# Side-chain changes in a nanobody against a DUF4878 protein

The target is a DUF4878 domain-containing protein from Neisseriaceae: MHKMFKWLAVAVVSGVLAACGGGGGSSPESAAKTFVEKSYQGDADAVVAMIHIPEEDKKPGVEEVISGKIKAGVAEQKDYAEKQNGVAEITTEPAQVSPNDSKRATVNVQIKFKNDKTRQDRVRLIEVDGNWKINL

The starting binder is a nanobody (VHH): QLQLQESGPGLVKPSETLSLTCTVSGGSVESSLYEWGWIRQPPGKGLEWIGHIWYDGSAKYNPSLENRVTISVDTSKNQFSLKLSSVTAADTAVYYCARFLLISPTEVLVSYRGQGTLVTVSS

Predicted complex (target, then binder):
Amino acid sequence: MHKMFKWLAVAVVSGVLAACGGGGGSSPESAAKTFVEKSYQGDADAVVAMIHIPEEDKKPGVEEVISGKIKAGVAEQKDYAEKQNGVAEITTEPAQVSPNDSKRATVNVQIKFKNDKTRQDRVRLIEVDGNWKINL
Amino acid sequence: QLQLQESGPGLVKPSETLSLTCTVSGGSVESSLYEWGWIRQPPGKGLEWIGHIWYDGSAKYNPSLENRVTISVDTSKNQFSLKLSSVTAADTAVYYCARFLLISPTEVLVSYRGQGTLVTVSS
């Protein structure tokens, strides 16, 4: 059954492509995981790049305010993770795609910290031009 | 696309409570960026901010109305609401639900506004 072996190999390669540098992800689960990961790491620039900005807010001055709010939130998430001795594990539940719009999804992300405290983050996502971005 | 739809009675008797609901679609009231609230425009007058609420229940109100106004959020229904008690003819206005972006502790931008609903206070 050579086709089954090739099929398994393709599945492994697909998992490697989740690391997107364009500010989004190839699946709602991977985008949500990266968003939570980067937030607790304090990587504010990476998080800002992942956020969907609605068209009505794409104006000078407004984008800077939104960016500043995101960076402040990332700093708080980093501080929280440090107080829990760092993140131990991040896992995602399957995406819940909107029945009325296949370009919208929600992913529950489970976080375990090194002090065994746990948290669930509910992440909303929107697909824009083939990329899943965070819909705050 | 985001939509904000006001619903509720268009006619309210003096001394009663005005009650409106805003249903959010194409987005979530559980937002890390935006707050949700109400503005109104009396006939022939300018827009008046009523108040806004964060999805955790933290609200801010126009001081001129704060003794009569309550804004609530129901995350399970993706809705938020307005109750304005003890209404008079002065409360006749077009009421809009809106999505707000707080620029500073004292400044707010209306980043999206519903189409509005007229509420008339009359016997």

Residues are numbered sequentially along each chain, not by an antibody scheme. All structures and binding outcomes here are computed, not measured.

The site combines a helical surface with the target's Leu136. Binder Leu33 in CDR1, with Leu101 and Leu109 in CDR3, covers a patch formed by target Val62, Val65, Ile66 and Lys69. Binder residues 31 to 33 gather around target Leu136, while binder Arg99 pairs with the acidic target residues Glu56 and Asp57. Each step modifies the current lead, the best design so far.

Step 1. Put simply, S32E is predicted to make the binder stick more tightly. In CDR1, Ser32 only rests against target Leu136. Glu32 keeps that contact, adds a backbone-to-backbone hydrogen bond there, and reaches target Phe5, touching it and bonding to its backbone. These additions probably secure the loop, and the variant becomes the current lead.

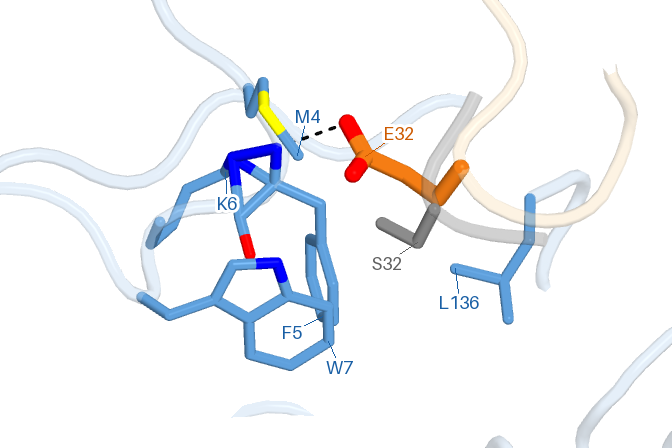
S32E beside target Phe5 and Leu136, with the old side chain gray, the new one orange and target residues blue. In every panel, a dashed line is a polar contact in that particular model; the text goes by what most predictions agree on, which may be fewer bonds.

Step 2. After L33Y, the modelled binder holds on far more loosely than the current lead. Leu33 sits among target Ile66, Lys69 and Leu136, whereas the tyrosine variant has no reliable binding position. The space may be too small for an aromatic ring, and Leu33 stays.

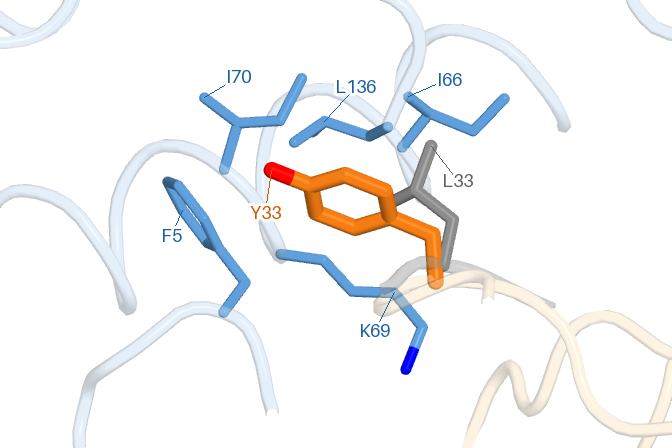
L33Y laid onto the earlier design's pose, near target Ile66, Lys69 and Leu136.

Step 3. With Y55I, the predicted association seems to deteriorate. Neither tyrosine nor isoleucine makes a lasting target contact from this CDR2 position, so the contacts do not explain the loss. Tyr55 is kept.

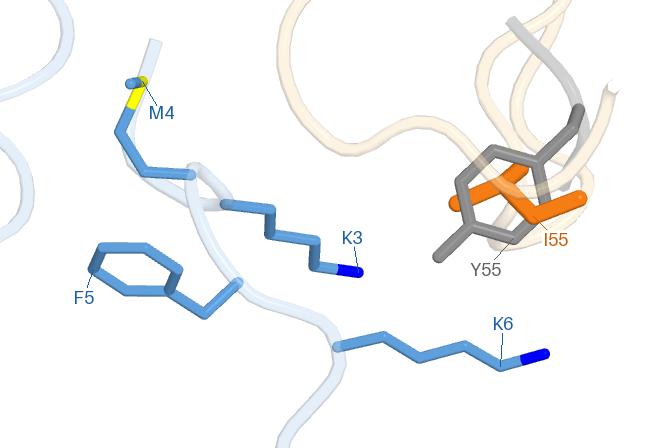
Y55I with target Lys3, Met4, Phe5 and Lys6.

Step 4. For L101W, the model expects binding to fall sharply. Leu101 lies against target Val65, Ile66 and Lys69, a good match for a medium-sized nonpolar side chain. The variant cannot be placed with confidence, perhaps because the bulky indole crowds the helix. Leucine remains.

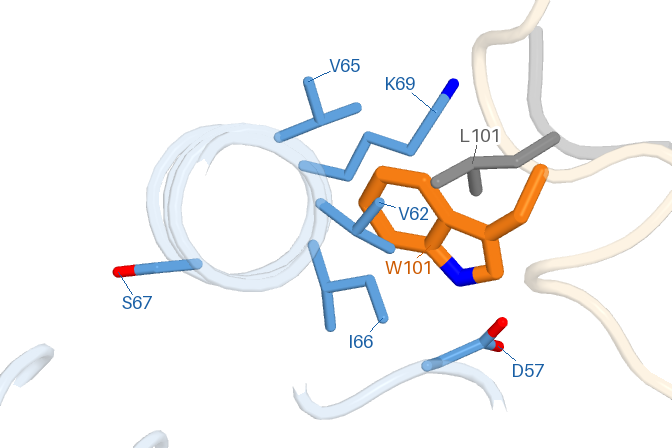
L101W superimposed on the earlier design's pose, near target Val65, Ile66 and Lys69.

Step 5. With Y55L, the binder is expected to bind much less tightly. Although Tyr55 has no steady partner on the target, this replacement leaves the whole complex uncertain and is dropped. Both aliphatic substitutes fare worse, so the tyrosine may support the nanobody's own loop structure.

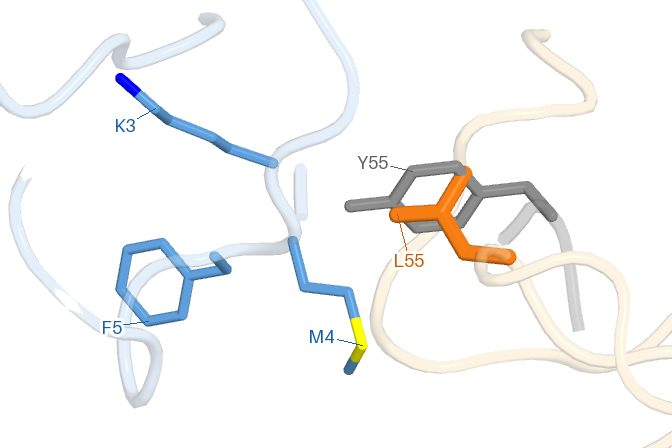
Y55L laid onto the earlier design's pose, with target Lys3, Met4 and Phe5.

Step 6. L33W makes the binder stick far less tightly in the prediction. No dependable arrangement replaces leucine's fit against target Ile66, Lys69 and Leu136. Together with step 2, this suggests a size limit at position 33, and the current lead stands.

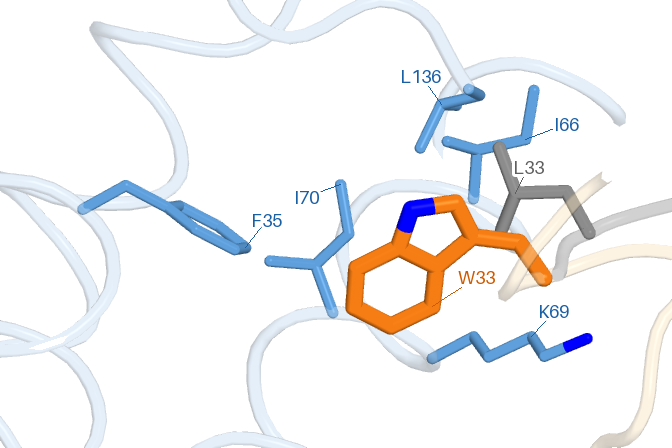
L33W among target Ile66, Lys69, Ile70 and Leu136.

Step 7. After E32I/L101W/L109W, the binder's computed hold is far looser than the current lead's. The replaced residues touch target Phe5 and Leu136, the helix around Ile66, and Val62, respectively, and the variant finds no convincing fit. L101W is damaging alone and could account for this, so the other two changes cannot be judged. None is kept.

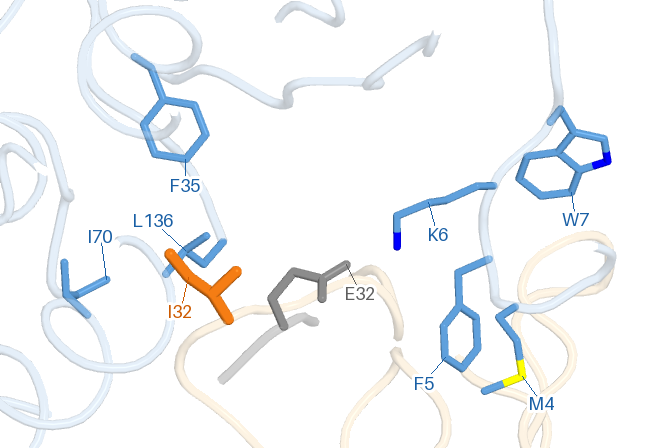
E32I near target Phe5, Trp7 and Leu136.

Step 8. With S31V, the modelled association seems to deteriorate severely. Ser31 in CDR1 hydrogen-bonds to the backbone of target Leu136. Valine has no hydroxyl to do so and branches close to the main chain, which may explain why the variant has no well-defined placement. Ser31 stays.

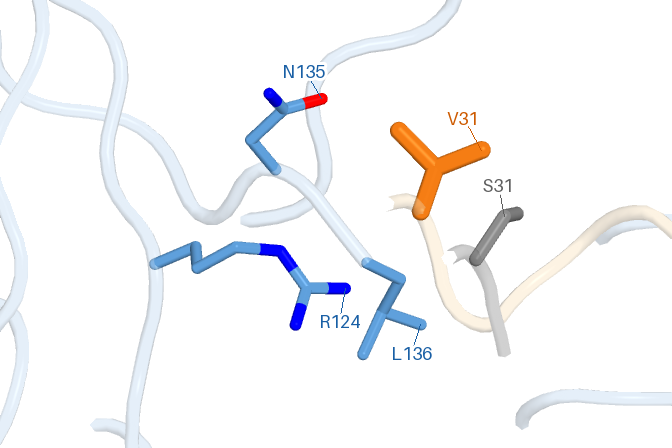
S31V beside target Arg124, Asn135 and Leu136.

Step 9. For W54V, the model expects binding to hold about level. Neither residue engages the target consistently from CDR2, so the large ring appears dispensable. A backbone hydrogen bond from binder Glu30 to target Arg124 disappears at no evident cost. Without a gain, the change is not adopted.

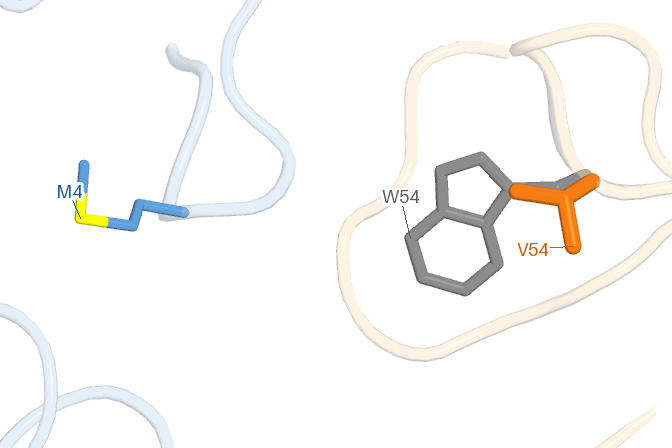
W54V with target Met4.

Step 10. With S31L, the binder is expected to bind less tightly. Leucine trades serine's hydrogen bond for packing against target Asn135 and Leu136, and the binder shifts. Its Gly26 loses a backbone bond to target Arg104, while its Leu33 and Tyr34 lose their packing with target Ile66 and Asp57, respectively. As in step 8, a small polar residue seems to fit better, and serine is retained.

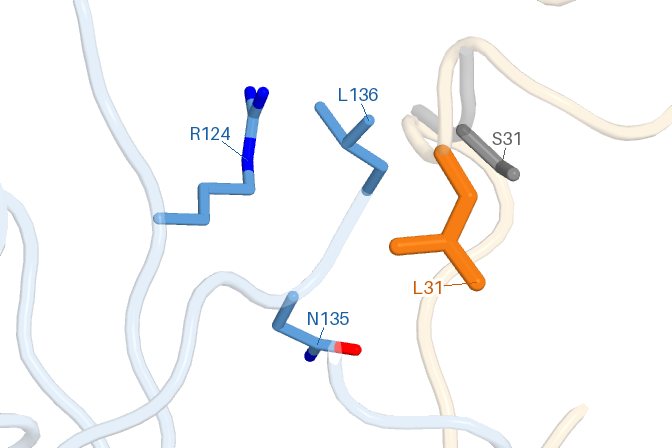
S31L beside target Arg124, Asn135 and Leu136.

Step 11. Put simply, E32S/K60Y/S111V is predicted to make the binder stick far less tightly. The first change reverses step 1. Lys60 in CDR2 has no regular target contact, and Ser111 in CDR3 only grazes target Glu56 and Asp57. The variant yields no trustworthy complex and is set aside, with no single change clearly responsible.

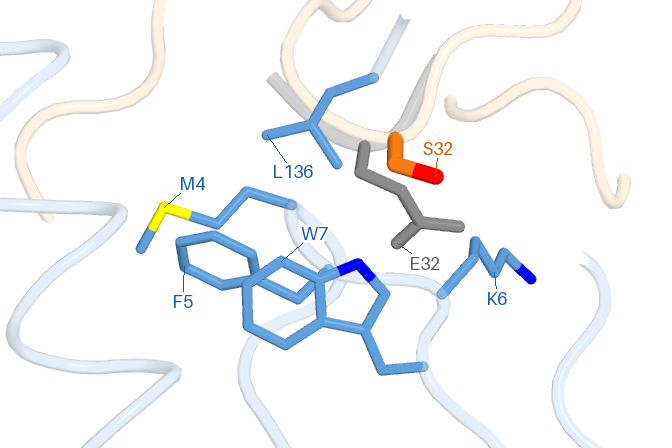
E32S near target Phe5, Trp7 and Leu136.

Step 12. After I103L, the modelled binder holds on more tightly than the current lead. Ile103 in CDR3 makes no persistent contact, but Leu103 settles against target Val65. The two side chains are isomers, so moving the branch outward probably lets a methyl group reach the helix. The new lead carries S32E/I103L.

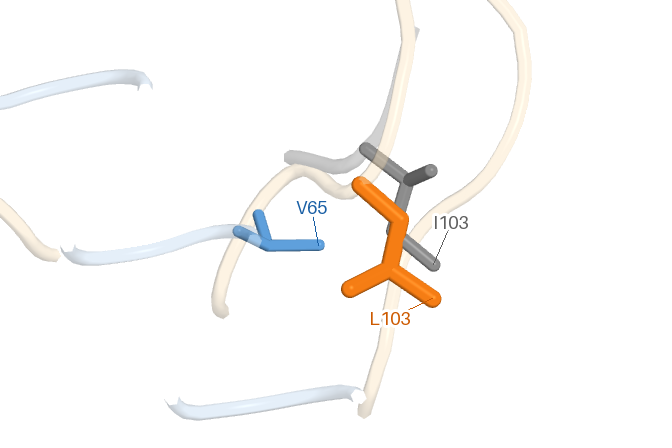
I103L with target Val65.

Step 13. With G27E/L102I/S111I, the computed association seems to deteriorate greatly. In the current lead, Gly27 in CDR1 brushes target Arg104, the backbone of Leu102 in CDR3 bonds to target Lys69, and Ser111 now hydrogen-bonds to target Asp57. Isoleucine cannot replace that hydroxyl, but with three changes and no reliable structure the cause stays open. All three are discarded.

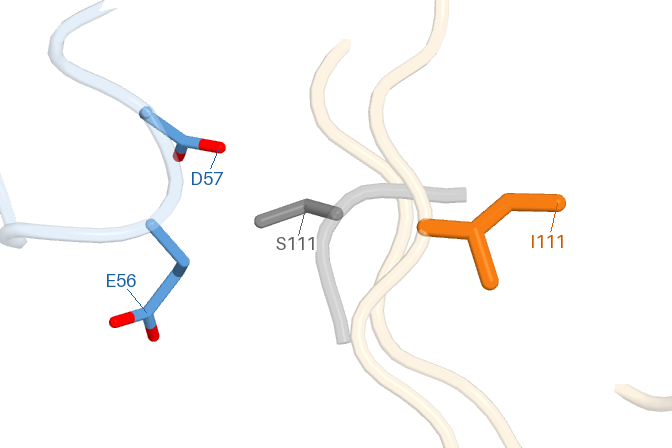
S111I laid onto the earlier design's pose, beside target Glu56 and Asp57.

Step 14. For E32F/D56E/L109Y, the model expects binding to rise sharply. Binder Glu32 by now lies against target Trp7 and Leu136. Phe32 exchanges Trp7 for target Lys69, whose long hydrocarbon stem suits a ring, and preserves the packing and backbone bond with Leu136. Tyr109 retains leucine's contact with target Val62 and adds hydrogen bonds to target Lys59 and the backbone of target Glu56. The binder's own residue 56, in CDR2, has no stable contact in either form. The aromatic residues are plausible sources of the gain, though neither is tested alone. All three changes join the current lead.

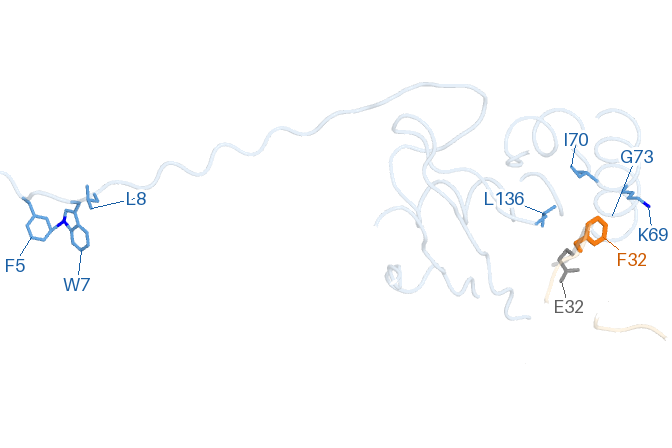
E32F among target Trp7, Lys69, Ile70 and Leu136.

Step 15. With Y34F, the binder is expected to bind much less tightly. Tyr34 in CDR1 both touches and hydrogen-bonds to target Asp57. Phe34 packs against target Pro54 and Asp57 but cannot make that bond, and binder Ser111 loses its bond to Asp57 too. A regained backbone bond from binder Gly26 to target Arg104 does not compensate. Depriving a carboxylate of two partners is probably costly, and Tyr34 stays.

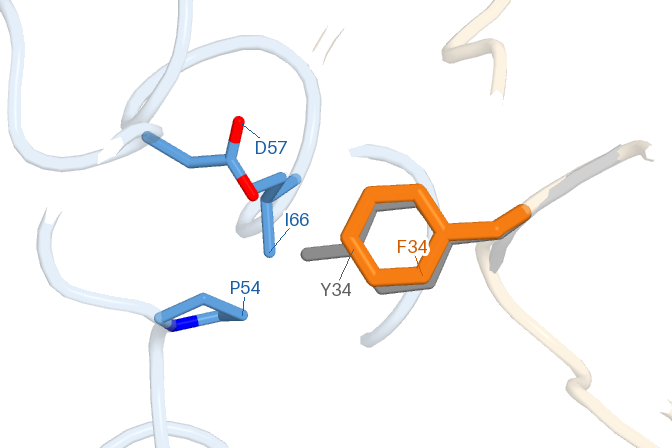
Y34F with target Pro54, Asp57 and Ile66.

The best design overall comes from step 14. It differs from the start by S32F/D56E/I103L/L109Y and is predicted to bind far more tightly.

Its sequence is: QLQLQESGPGLVKPSETLSLTCTVSGGSVESFLYEWGWIRQPPGKGLEWIGHIWYEGSAKYNPSLENRVTISVDTSKNQFSLKLSSVTAADTAVYYCARFLLLSPTEVYVSYRGQGTLVTVSS

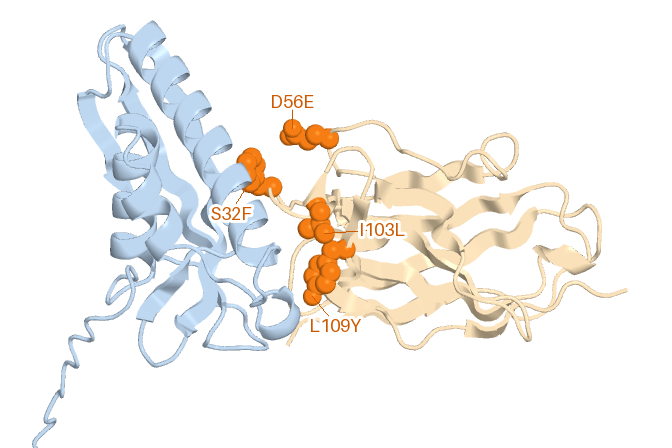
The whole final complex, with the target pale blue, the binder pale orange and side chains that differ from the start as orange spheres.

Against this target, the predictions favor leucines at binder positions 33, 101 and 103 to cover the helical patch of Val65, Ile66 and Lys69. They favor a small hydroxyl side chain at position 31, which joins the backbones of residues 32 and 33 in holding target Leu136. The acidic part of the site takes polar partners: binder Tyr34 and Ser111 for target Asp57, and binder Arg99 for target Glu56. Binder Phe32 and Tyr109 extend the interface, although the evidence supports them only as a group with D56E.

The predictions argue against large aromatic rings at binder positions 33 and 101, nonpolar residues at 31, and removal of the hydroxyl at 34. They also disfavor aliphatic replacements for binder Tyr55, even though it makes no lasting contact with the target.